Nanobody design against a Rhodosorus marinus thioredoxin domain-containing protein

The target was a thioredoxin domain-containing protein from Rhodosorus marinus, with this sequence: MYSFVNGVGFESRRGGVAKRERRARFTVVEAVRSLKDADFEESVLKAEKPVLVDFYATWCGPCKLLSPLVDWAGREYKDSLEVYKVNIDEETEYVKMFNISALPHLVLFHNGKDKMHVTGLLKKGELAKQLEEHLQN

The starting nanobody, numbered sequentially rather than by an antibody scheme, was: QVQLVESGGGLVQAGDSLRLSCAASGRTDSLLVMGWFRQAPGKERERVASILLDDDLTDYADSVKGRFTISRDNAKRTLYLQMNTLKPEDTAVYYCAAVDPSGKEYWGQGTQVTVSS

All structures and binding outcomes here were predicted from computer models, and none was measured.

The first candidate carried E105Y in the binder's CDR3, and the prediction was that binding went down. The mutation traded a negative charge for a large aromatic ring. Neither the starting design nor the variant settled into a reliable pose on the target, so no contact could explain the drop.

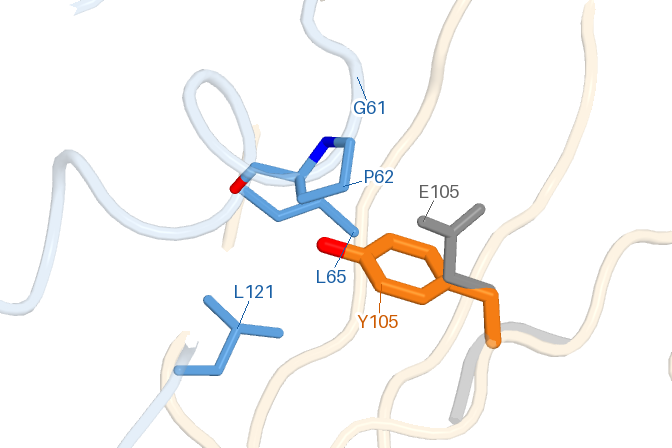
E105Y near target Gly61, Pro62, Leu65 and Leu121, with the old binder laid onto the new pose, the old side chain gray, the new one orange and target residues blue. The close-ups each come from a single predicted structure, whose polar contacts are dashed; a bond that most other predictions lack is treated as absent in the text.

The S50T mutant, altered in CDR2, was expected to bind less avidly than the incumbent, still the starting design. Threonine kept the hydroxyl and added a methyl group, but placement on the target was uncertain with either residue.

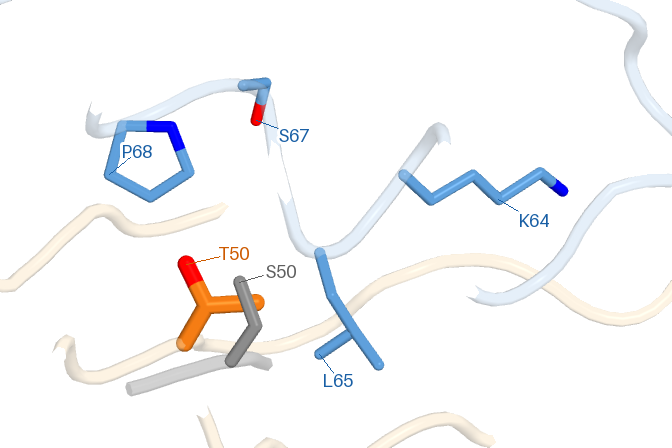
S50T with target Lys64, Leu65, Ser67 and Pro68.

At the same position, the S50N variant was predicted to bind less strongly. An amide offered different hydrogen bonds from serine's hydroxyl, yet no dependable pose emerged to show what it did.

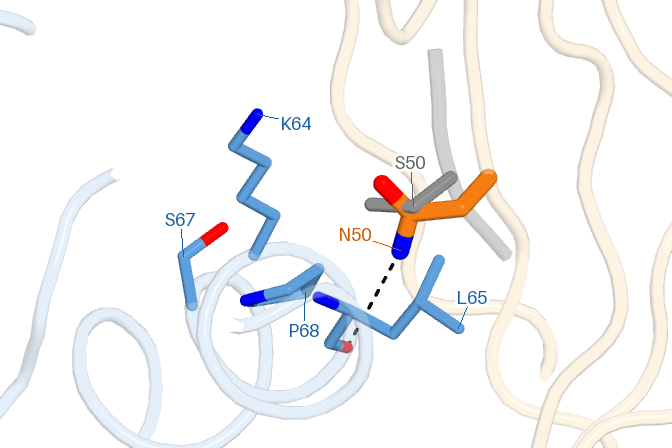
S50N with target Lys64, Leu65, Ser67 and Pro68.

Combining L32K and V33A in CDR1 with D100T in CDR3 left the binder, by computation, less able to bind. With the pose unresolved and three mutations made together, none could be singled out as the cause.

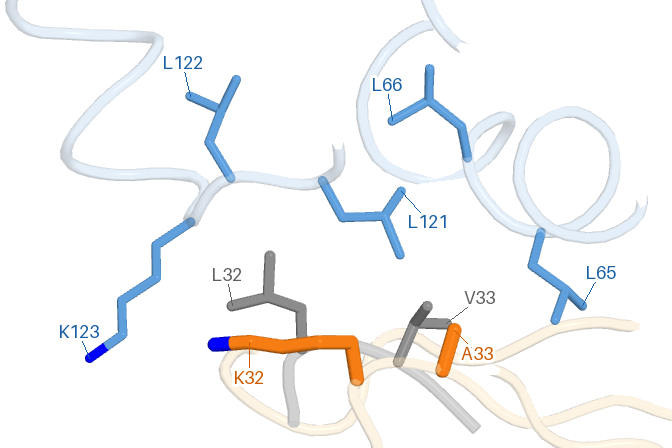
L32K and V33A with target Leu65, Leu66, Leu121, Leu122 and Lys123.

For G103A in CDR3, the computed call was that binding went up. A credible pose appeared for the first time, with the binder's Ala103 grazing the target's Pro62, Leu103 and Pro104. Such light contact seemed too little to explain the gain alone. Alanine allows fewer backbone conformations than glycine, so it may also have steadied the loop. This candidate became the incumbent.

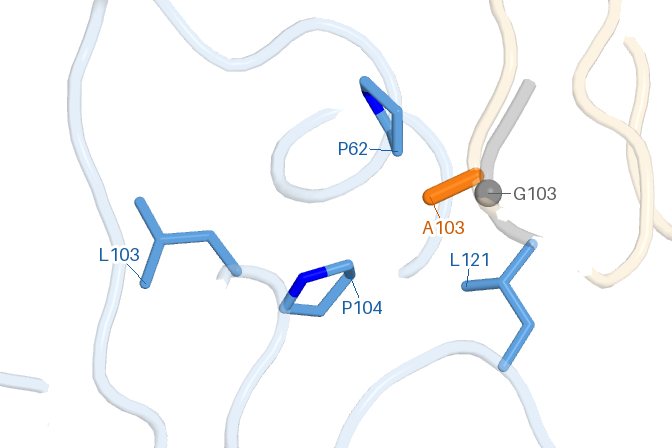
G103A with target Pro62, Leu103, Pro104 and Leu121.

The S50V mutant was predicted to bind less avidly than the new incumbent. The binder's Ser50 had rested against target Leu65 and hydrogen-bonded to its backbone. Valine's side chain could not make that bond, and the pose became unreliable. Since the polar threonine and asparagine had also fallen short, the position probably needed serine's small size as well as its hydroxyl.

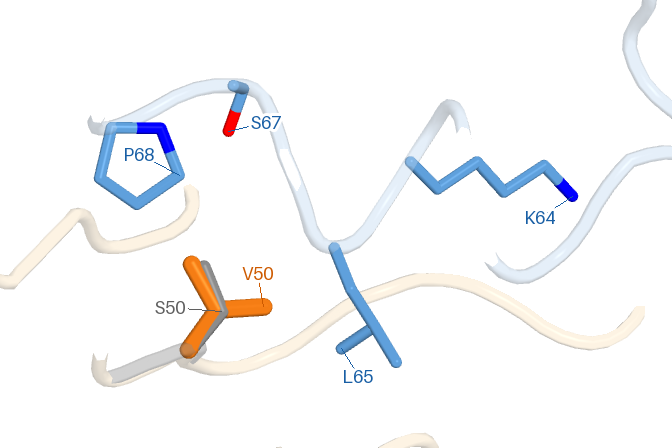
S50V with target Lys64, Leu65, Ser67 and Pro68, the variant laid onto the earlier design's pose.

The L57W variant, changed in CDR2, probably bound less strongly, according to the model. The binder's Leu57 had lain against target Trp72, whereas the tryptophan version had no trustworthy pose. Leucine's compact, nonpolar side chain suited an aromatic face, and a double ring may have been too bulky there.

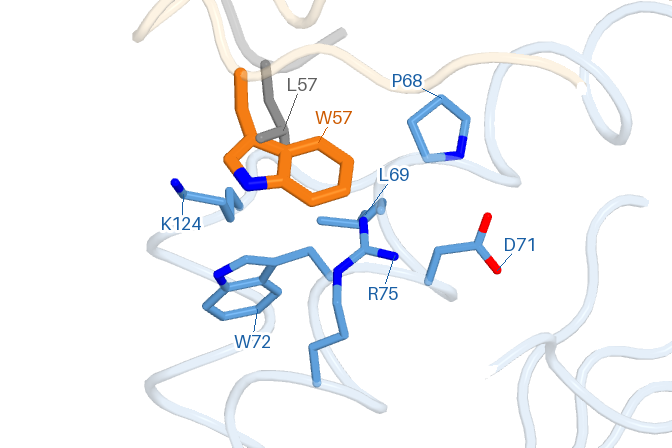
L57W with target Pro68, Leu69, Asp71, Trp72, Arg75 and Lys124.

V33A, now made alone, was predicted to leave the binder better able to bind. Alanine touched target Leu65 as valine had, and new contacts formed elsewhere. The binder's framework Arg47 hydrogen-bonded to the backbone of target Lys64, while its Val99 and Ala103 met target Leu65 and Leu121, respectively. Trimming the side chain plausibly let the surfaces sit closer. The mutation joined G103A in the incumbent. Its earlier showing had come with two other mutations and without G103A, so that trial had said little about V33A itself.

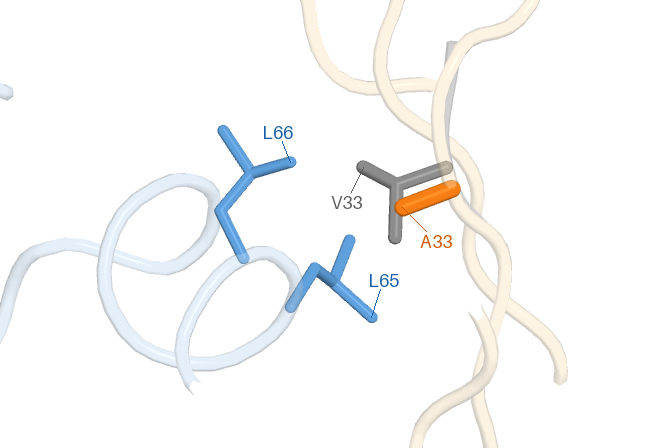
V33A with target Leu65 and Leu66.

With A98L in CDR3, predicted binding went down. Leucine only brushed target Leu65, as alanine had, so the extra bulk bought no real packing. The binder's Ser50 gained contact with target Pro68, and its Glu105 gained a hydrogen bond to the backbone of target Gly61. These contacts did not account for the decline.

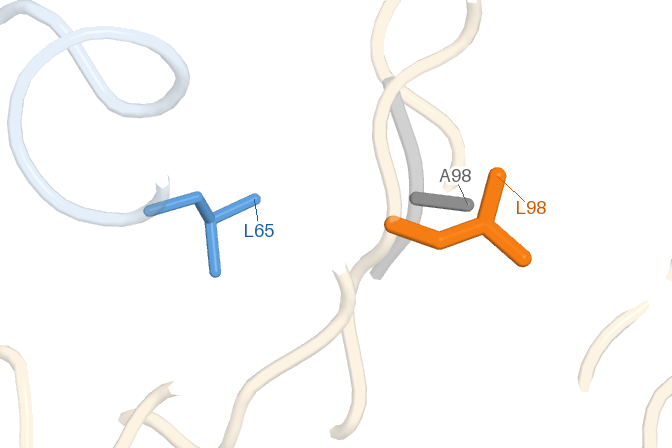
A98L with target Leu65.

The D55L mutant, in CDR2, was expected to bind far less avidly than the incumbent. The binder's Asp55 had lain against target Lys124 and formed a salt bridge with it. With leucine, the model no longer placed the binder with confidence. A nonpolar side chain was likely a poor neighbour for that positive charge.

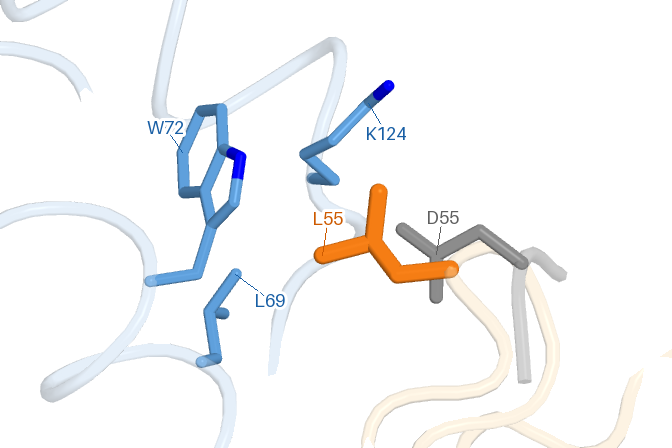
D55L with target Leu69, Trp72 and Lys124.

The A33N variant was predicted to bind much less strongly. The binder's Ala33 had sat against target Leu65, and asparagine cost the complex its well-defined pose. A larger, polar group probably fitted badly against a leucine side chain, which offers no hydrogen-bond partner.

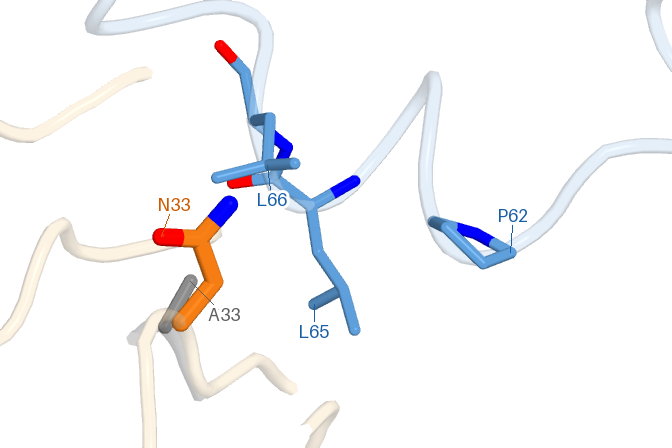
A33N with target Pro62, Leu65 and Leu66, the variant laid onto the earlier design's pose.

V99A in CDR3 was computed to leave the binder far better able to bind. Valine had touched target Pro62, Leu65 and Leu121, and alanine kept only Pro62 and Leu121. The binder's Leu32 gained packing with target Leu122, and its Ser50 with target Pro68. Meanwhile, the Ser50 bond to the Leu65 backbone, the Asp55 salt bridge to Lys124 and the Ala103 contact with Leu121 all disappeared. The contacts alone did not explain so large a gain, though a smaller residue may have let the binder seat more comfortably. Those particular links were evidently dispensable, and V99A was carried forward.

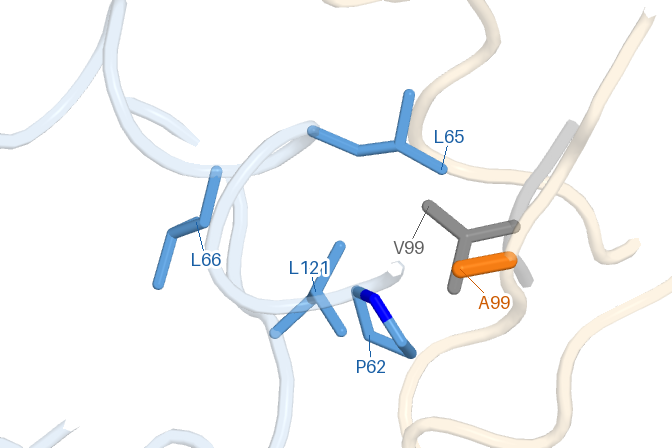
V99A with target Pro62, Leu65, Leu66 and Leu121.

For E105D, the prediction was that binding stayed about flat. The shorter acid kept both the charge and the contact with target Pro62, which suggested that glutamate's extra reach mattered little. The incumbent was retained.

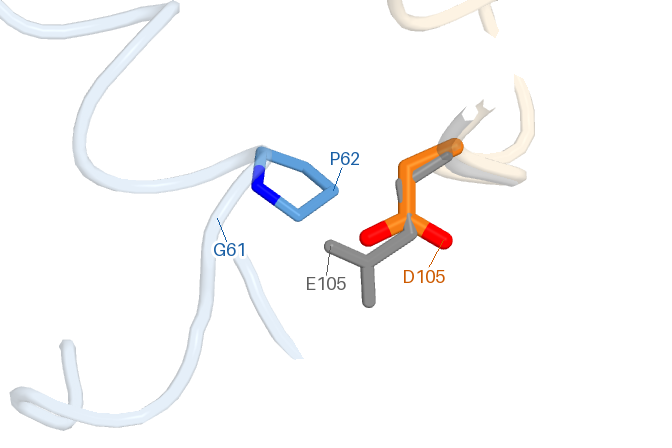
E105D with target Gly61 and Pro62.

The L57F mutant was expected to bind less avidly than the incumbent. Phenylalanine kept leucine's contact with target Trp72 and also reached target Pro68 and Lys124, while the binder's Arg45 gained a backbone hydrogen bond to target Lys64. However, the binder's Arg47 lost its bond to target Ser67, and its Ser50 lost both a bond to the Lys64 backbone and packing against Leu65. Taken with the tryptophan result, this suggested that an aromatic ring here pushed the binder out of its preferred seat.

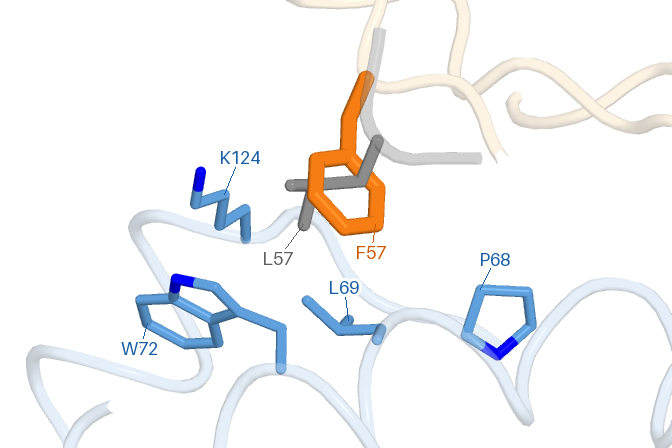
L57F with target Pro68, Leu69, Trp72 and Lys124.

The A33L variant was predicted to bind far less strongly. Leucine extended beyond target Leu65 to Leu66 and Leu121. The binder's Asp54 and Asp55 gained salt bridges to target Lys123 and Lys124, respectively, and its Leu57 also met Lys124. Against that, the binder lost the Arg47 bond to the Lys64 backbone, the Leu52 contact with Pro68 and the Ala99 contact with Leu121. Alanine had now outranked valine, asparagine and leucine, so size was the likeliest constraint, with larger residues wedging the surfaces apart.

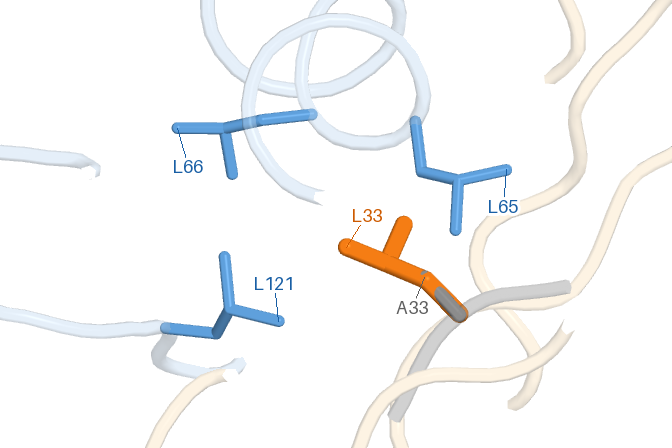
A33L with target Leu65, Leu66 and Leu121.

Together, S30I in CDR1 and P101R and E105D in CDR3 were predicted to leave the binder better able to bind. Position 30 made no lasting target contact as serine or isoleucine, and Asp105 touched target Pro62 as glutamate had. The binder's Arg101 preserved proline's backbone-to-backbone hydrogen bond with target Leu121 and added a salt bridge to target Glu126. That charge pair was a plausible contributor, and E105D alone had been about neutral, but neither P101R nor S30I was tested separately. All three mutations were kept.

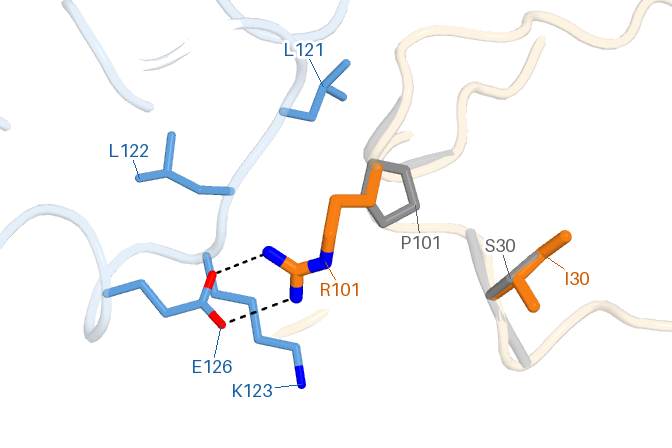
P101R and S30I with target Leu121, Leu122, Lys123 and Glu126.

That candidate was the best overall, carrying S30I, V33A, V99A, P101R, G103A and E105D. It had a confidently modelled interface and was predicted to bind far better than the starting design. Its sequence was: QVQLVESGGGLVQAGDSLRLSCAASGRTDILLAMGWFRQAPGKERERVASILLDDDLTDYADSVKGRFTISRDNAKRTLYLQMNTLKPEDTAVYYCAAADRSAKDYWGQGTQVTVSS

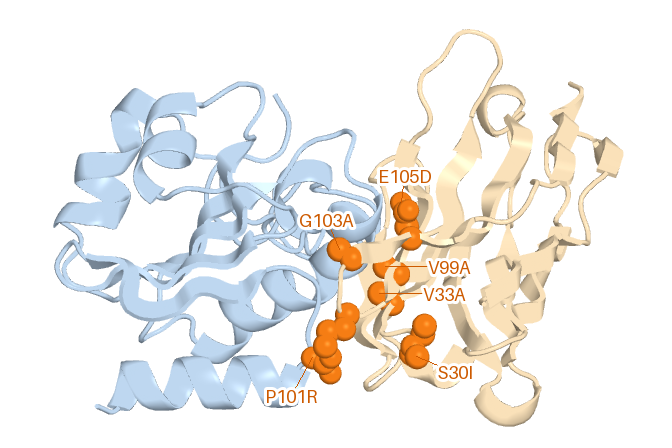
The whole final complex, with the target pale blue, the binder pale orange and side chains that differ from the start as orange spheres.

The predictions favored small binder residues against the target's nonpolar patch of Pro62, Leu65 and Leu121, specifically alanine at 33, 99 and 103. Larger nonpolar residues surrounded them. The binder's Leu32 covered target Leu121 through Lys123, Phe37 covered Gly61, Lys64 and Leu65, Leu52 met Pro68 and Leu69, and Leu57 met Trp72. Of these, only position 57 was varied alone.

The favored polar contacts came from the binder's Ser50 and Arg47, both bonded to the target's Lys64 backbone, and from Arg47 and Asp59, both bonded to target Ser67. Asp59 also lay near the like-charged target Asp71, an untested concern. The best design kept Asp54 and Asp55 beside target Lys123 and Lys124, an acid at 105 against Pro62, and Arg101 holding the Leu121 backbone and Glu126.

The predictions argued against anything larger than alanine at 33, leucine at 98 or 55, aromatics at 57, tyrosine at 105 and the tested replacements for Ser50. On this target, they favored a close fit over bulkier side chains that touched more of the surface.